# Side-chain substitutions in a minibinder against a phage tail assembly chaperone

Our target was a phage tail assembly chaperone from Lactobacillaceae.

Target sequence: MKIKVKQLGNKSYQVKLSNRNMRSALETQLSLAKFDDMDEDTSWIEQNKQVLATLDMMLDFIREILKLTDKENEKLQELEYQETIEITNYIIARMNGMSDEDLKKAQEVDAQKSSARSGDLGTAEPA

Starting minibinder: SDEFIEFQRERAERFMPRLRRGIERMRRRGEDGDRLSKYERLYDALASGDLSPAELVYLLAKVFIALVA

Predicted complex (target, then binder):
């Protein structure tokens, strides 16, 4: 399948839905889900260690899945943590059969809400 | 796939109590900043049950970011 990652440019990447690639996507997805189970009483060191491990896994996943060149990987390393999470979730969703059109539409709707004035949200909460 | 979508819904259910606890703490302390508003919007969006699968995937990325920050 072909995947475009806007944060890396306009290049279209060929992603093969091989057993290896699907396993890598599942492992990455499970690593993200580990954060759901983290105890609020977990020490600061353990929390940051898990965040770093998840970041490294996402960066490795993106590089391997898209077969990034060294130059493209340098660009990936310079992205914000938020952007890395967005790219990872996008690729995993696409590999699991979600359409590019639906994902872009959902992202555009949210961007419009975030850019809009907060007045609409404020009117919904009297107190 | 349907299994993927269901997995994402289960993640949403796990995130909701963490968001709710954060909202309650901020309200109890009298905080009314941008962080409280962000948590409230994310919680309401997850609780609505009116999300397409694509909207859910995108929203979960935002919730994850909010919880790690």
């Amino acid at each position: 399948m072909k995947i475009k990652v806007k944060q890396l440019g306009n290049k279209s990447y060929q992603v093969k839905l091989s057993n290896r690639n699907m396993r890598s996507a599942l492992e990455t997805q499970l690593s993200l889900a580990k954060f759901d189970d983290m105890d609020e009483d977990t020490s600061w060191i353990e929390q940051n260690k898990q965040v770093l491990a998840t970041l490294d896994m996402m960066l490795d996943f993106i590089r391997e899945i898209l077969k990034l060149t060294d130059k493209e990987n340098e660009k990936l390393q310079e992205l914000e943590y938020q952007e890395t999470i967005e790219i990872t979730n996008y690729i995993i969703a696409r590999m699991n059969g979600m359409s590019d059109e639906d994902l872009k539409k959902a992202q555009e709707v949210d961007a419009q809400k975030s850019s809009a004035r907060s007045g609409d949200l404020g009117t919904a909460e009297p107190a | 796939s349907d299994e993927f979508i269901e997995f994402q819904r289960e993640r949403a259910e796990r995130f909701m109590p963490r968001l709710r606890r954060g909202i309650e703490r901020m309200r109890r302390r009298g905080e009314d900043g941008d962080r409280l508003s962000k948590y409230e919007r994310l919680y309401d969006a997850l609780a609505s049950g009116d999300l397409s699968p694509a909207e859910l995937v995108y929203l979960l990325a935002k919730v994850f970011i909010a919880l790690v920050a």

Every structure and binding outcome here came from computation, and none was measured.

## 1. F4H + F7T

We began in the binder's first helix with F4H + F7T, which was predicted to bind far worse. Phe4 had rested against the target's Gln29, Ile92, Ala93, Asn96 and Met98, and Phe7 against its Gln29, Leu30 and Ala33. The variant could not be placed reliably on the target. Smaller, polar side chains probably suited this largely nonpolar patch poorly, and both phenylalanines stayed.

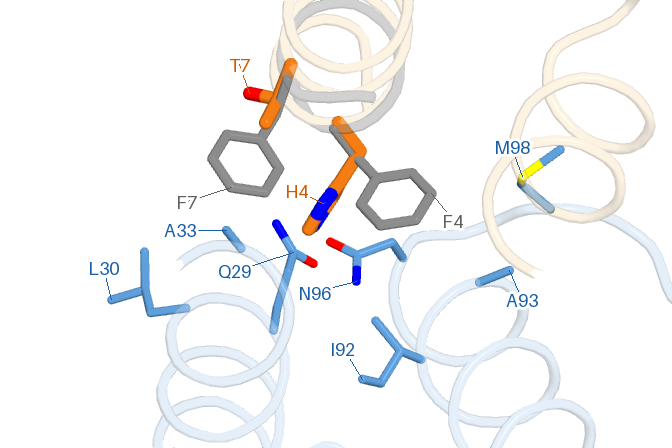
F4H + F7T laid onto the parent's pose, with old side chains in gray, new ones in orange, and target residues including Gln29, Ile92 and Met98 in blue. Each close-up shows one of several predicted models, with close polar atoms joined by dashes; only those that persist from model to model count as bonds in the text.

## 2. A61M

With A61M, in the third helix, the modelled interface improved greatly. Ala61 had reached only the target's Asn89, whereas methionine also met Glu86. Its long, flexible side chain likely filled space that alanine had left empty. This variant became the parent sequence.

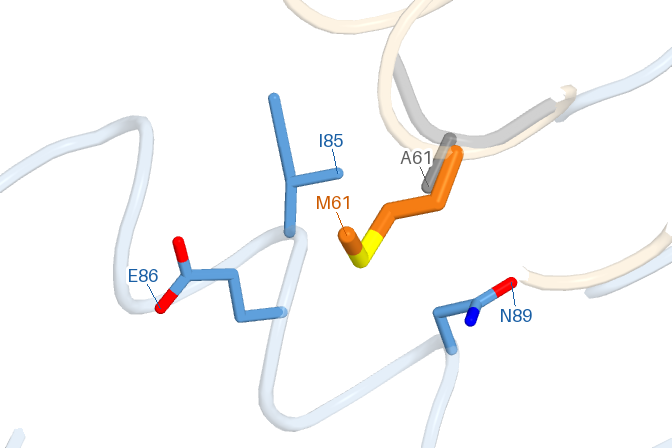
A61M beside target Ile85, Glu86 and Asn89.

## 3. M61F

At the same position, M61F was expected to reduce affinity sharply. Yet phenylalanine kept the contacts with target Glu86 and Asn89 and added Ile85, so touching more residues was no guarantee of a better fit. Perhaps a rigid ring could not settle where a flexible chain had. Met61 stayed.

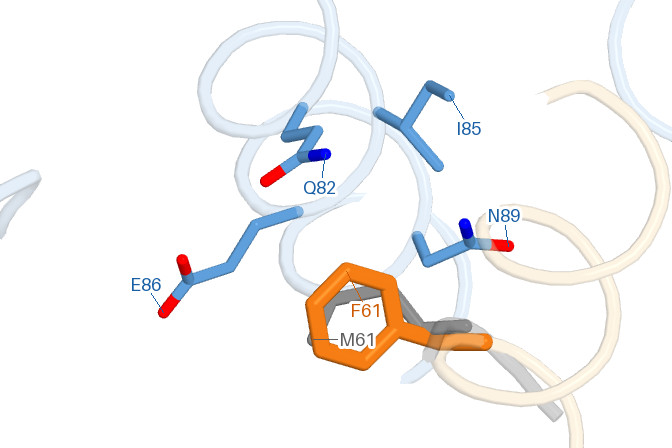
M61F with target Gln82, Ile85, Glu86 and Asn89.

## 4. F7L + V68M

Next came F7L + V68M, which left predicted binding about the same. Leu7 gave up the target's Leu30 and Ala33 and only grazed Gln29. Near the end of the third helix, Met68 kept target Phe35 and exchanged Tyr81 for Val51 and Thr54. A loss at one site may have offset a gain at the other, and neither substitution was kept.

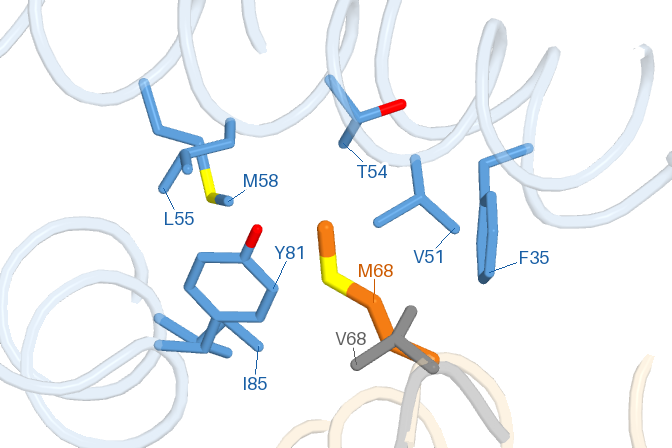
V68M among target residues including Phe35, Val51, Thr54 and Tyr81.

## 5. F4Y + R25K

The pair F4Y + R25K, both in the first helix, was expected to enhance affinity. Tyr4 occupied the same target patch as phenylalanine, around Ile92 and Met98, and Lys25 preserved the salt bridge to target Asp41. The ring and the positive charge both survived, but the unchanged contacts did not explain the gain or show which substitution supplied it. Both entered the parent sequence.

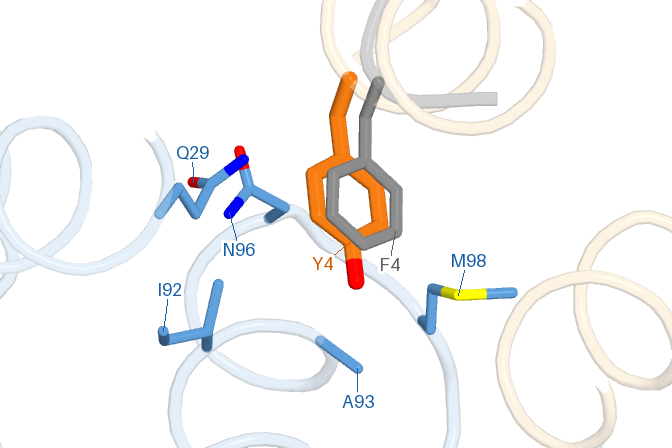
F4Y with target Gln29, Ile92, Ala93, Asn96 and Met98.

## 6. F64E + V68W

Back in the third helix, F64E + V68W made little difference to predicted affinity. Phe64 had lain against the target's Leu32, Phe35 and Ile85. Glu64 traded those contacts for a hydrogen bond to target Asn89 and brought its negative charge close to Asp36. Meanwhile, Trp68 spread beyond valine's partners to target Val51, Thr54, Leu55, Met58 and Ile85. The large ring may have compensated for an awkward charge. The parent sequence was unchanged.

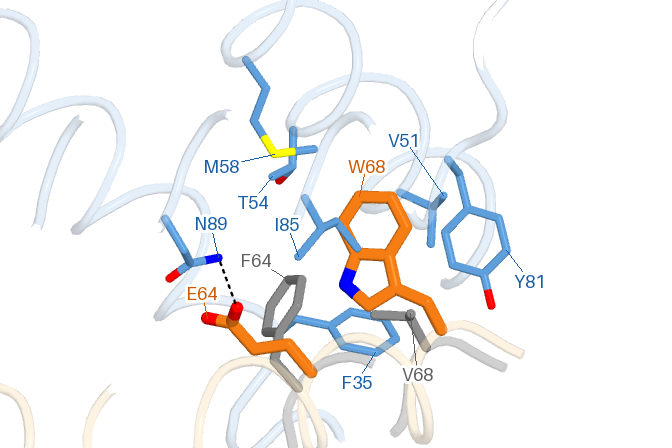
F64E + V68W with target residues including Phe35, Val51, Tyr81 and Asn89.

## 7. F64Y

On its own, F64Y was predicted to bind about as well as the parent sequence. Tyrosine retained target Leu32, Phe35 and Ile85, suggesting that the site tolerated a hydroxyl on the ring. The binder's Arg18 and Leu67 also gained contact with target Phe35, and its Val68 with target Val51, without evident benefit. The variant was set aside.

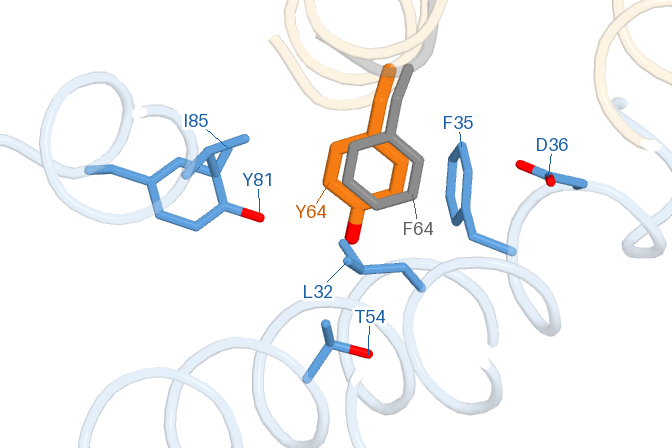
F64Y near target Leu32, Phe35 and Ile85.

## 8. F15L + F64Y

With F15L + F64Y, the modelled interface improved. Leu15, in the first helix, touched target Asp36 just as phenylalanine had, and Tyr64 again met target Leu32, Phe35 and Ile85. Here we had a useful comparison: F64Y alone had been neutral, which pointed to Leu15, either by itself or together with Tyr64. The smaller side chain may have sat more comfortably beside Asp36. Both substitutions were carried forward.

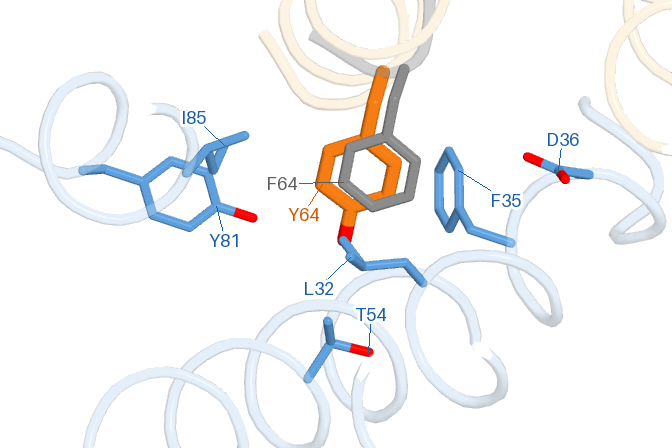
F64Y, from the F15L + F64Y variant, with target Leu32, Phe35, Asp36 and Ile85.

## 9. Q8Y

Q8Y was predicted to bind worse. Gln8, in the first helix, had only brushed target Gln29, and tyrosine made merely glancing contact with Gln29 and Asn89. Among changes elsewhere, binder Ile5 lost target Met98, and binder Ala54 exchanged target Leu103 for Met98. The ring seemed to disturb the fit without finding a surface of its own, and it was not kept.

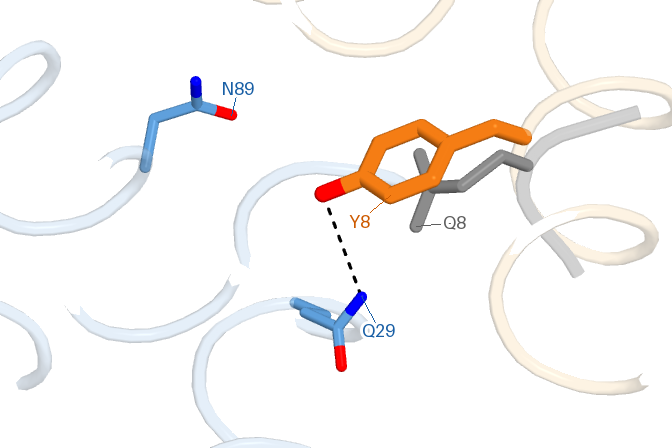
Q8Y beside target Gln29 and Asn89.

## 10. A54F + E55F

At the start of the third helix, A54F + E55F was expected to reduce affinity. Phe54 kept target Asp102 but touched Met98 instead of Leu103. Phe55 extended from target Ala106 to Val109, Asp110 and Lys113. However, binder Ile5 lost Met98, and binder Lys62 no longer lay snugly against Asp110. The rings may have crowded existing contacts, though their effects could not be separated. Neither was retained.

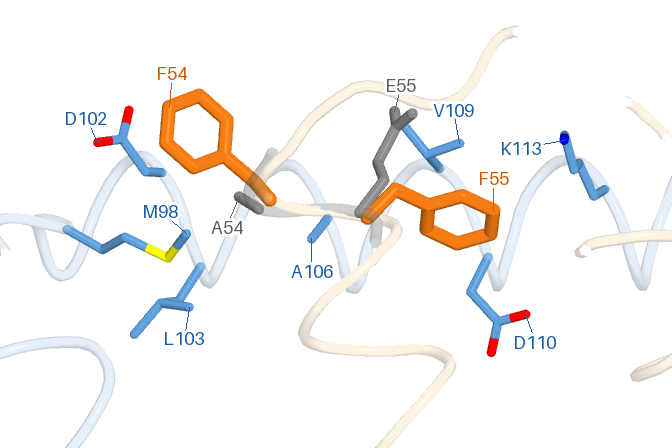
A54F + E55F with target residues including Met98, Leu103, Ala106 and Asp110.

## 11. R18W + E55F

The variant R18W + E55F was predicted to bind far worse. Arg18, in the first helix, had leaned on target Phe35 and hydrogen-bonded to the backbone of Phe35 and Met38. Trp18 instead met target Trp44 and Gln47, while Phe55 again reached Val109 and Asp110. The binder shifted, and its Lys25 lost the salt bridge to target Asp41. Losing arginine's hydrogen bonds was a plausible cause, but Phe55 could also have contributed. Both were dropped.

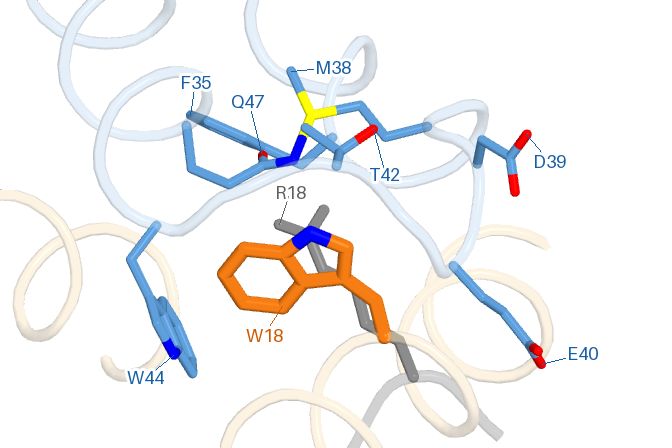
R18W with target residues including Phe35, Met38, Trp44 and Gln47.

## 12. A54L

With A54L alone, the modelled interface deteriorated markedly. Like phenylalanine before it, leucine kept target Asp102 and exchanged Leu103 for Met98. A new backbone hydrogen bond between binder Asp50 and target Lys113 did not rescue it. Ala54 stayed, its small size probably allowing the helix to sit close to the target.

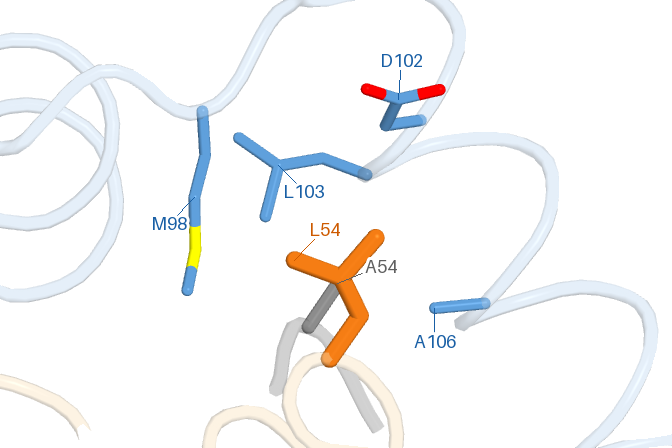
A54L beside target Met98, Asp102, Leu103 and Ala106.

## 13. Y64P

Y64P was expected to reduce affinity greatly. Proline abandoned target Leu32, Phe35 and Ile85 and scarcely reached Gln82. The binder moved, and even its distant Tyr4 lost target Ile92 and Met98. Glutamate had also removed the ring at position 64, at little net cost alongside Trp68, so proline's tendency to disrupt a helix may have added to the damage. Tyr64 remained.

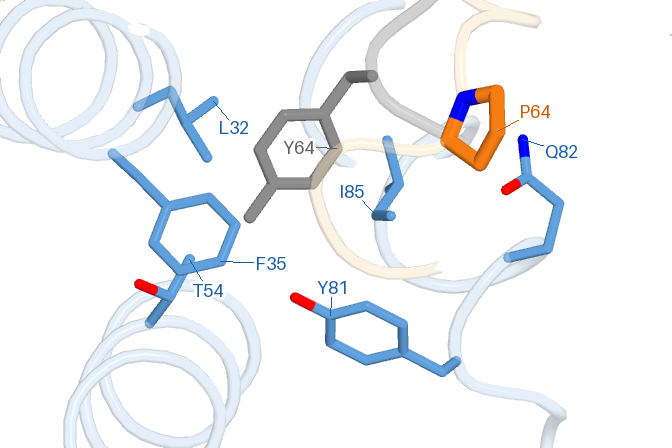
Y64P with target Leu32, Phe35, Gln82 and Ile85.

## 14. R18Y + Y58H

For R18Y + Y58H, predicted binding was far worse. The substitutions removed both the arginine that bonded to the target backbone and the third-helix tyrosine that lay along target Gln107 and Asp110. No dependable arrangement of the complex emerged, so we had no new contacts to read and could not divide the blame. The parent sequence stood.

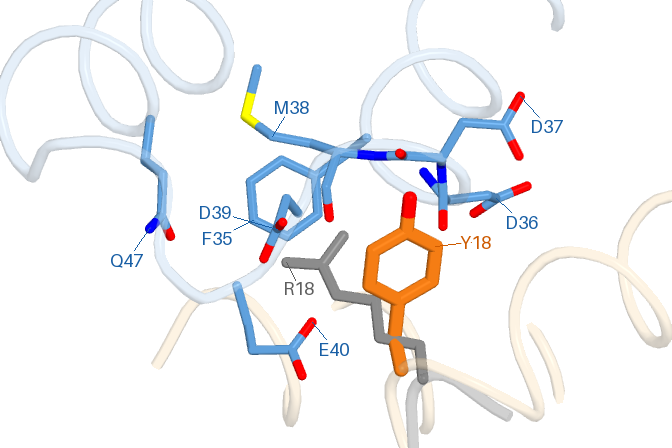
R18Y laid onto the parent's pose, with target residues including Phe35, Asp36 and Met38.

## 15. K62N

In the middle of the third helix, K62N made the modelled interface deteriorate severely. Lys62 had formed a salt bridge with target Asp110, whereas the shorter, neutral asparagine only skimmed Glu86 and Thr123. The binder's Tyr4 and Ile5 also lost target Met98. A new salt bridge from binder Arg29 to target Asp41 did not compensate, suggesting that the location of a charge pair mattered. Lys62 was kept.

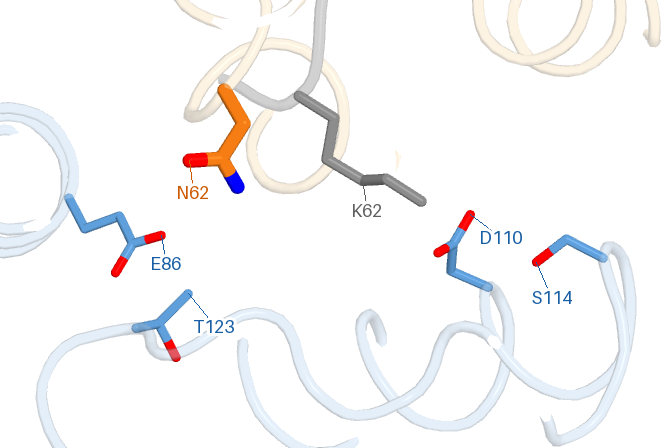
K62N with target Glu86, Asp110, Ser114 and Thr123.

## 16. L15F + K62A

L15F + K62A was predicted to bind much worse. Phe15 touched target Asp36 as leucine had, but Ala62 had no stable partner, and binder Tyr58 also lost target Asp110. Restoring phenylalanine may have cost something, although the resemblance to K62N suggested that the missing salt bridge mattered. Neither substitution was adopted.

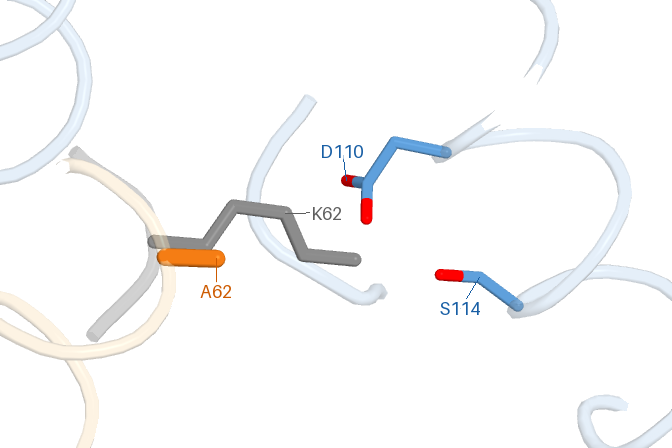
K62A beside target Asp110 and Ser114.

## The best design and what the predictions favored

The best design was variant 8, carrying F4Y + F15L + R25K + A61M + F64Y. It had a confidently modelled interface and was predicted to bind far better than the starting minibinder.

Final sequence: SDEYIEFQRERAERLMPRLRRGIEKMRRRGEDGDRLSKYERLYDALASGDLSPAELVYLLMKVYIALVA

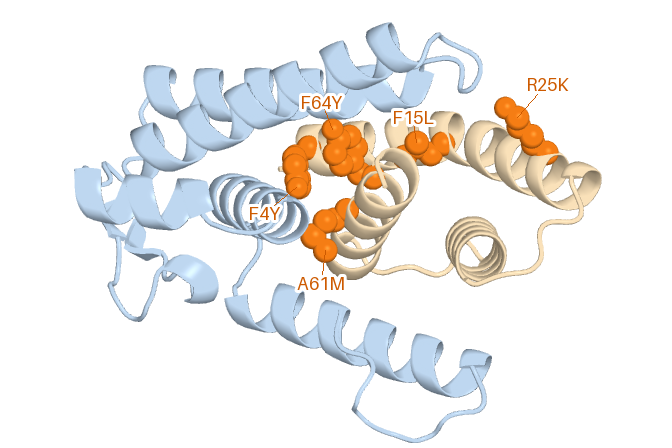
The whole final complex, with the target in pale blue, the binder in pale orange, and side chains that differ from the start as orange spheres.

So what did this target want? Along the binder's first helix, the predictions favored aromatic residues at positions 4 and 7, facing the target's Ile92, Met98, Leu30 and Ala33, though Leu7 was tolerated alongside Met68. Leucine was preferred at 15, at least with Tyr64 present. The binder's Arg11, Arg14, Arg21 and Lys25 paired with the target's acidic Asp36, Asp37, Glu40 and Asp41, although these charges were never removed to test their worth. Arg18 held the nearby target backbone.

Along the third helix, they favored a small residue at 54, flexible methionine at 61 against target Glu86 and Asn89, and lysine at 62 opposite target Asp110, with binder Tyr58 alongside. Met61 was the clearest single gain. Position 64 accepted phenylalanine or tyrosine, and 68 accommodated larger hydrophobic residues in paired substitutions, without net benefit.

The predictions disfavored bulk at 54, tyrosine at 8, phenylalanine at 61, proline at 64 and loss of the charge at 62. They also went against making 4 and 7 polar together, and against both variants that replaced Arg18 with an aromatic residue.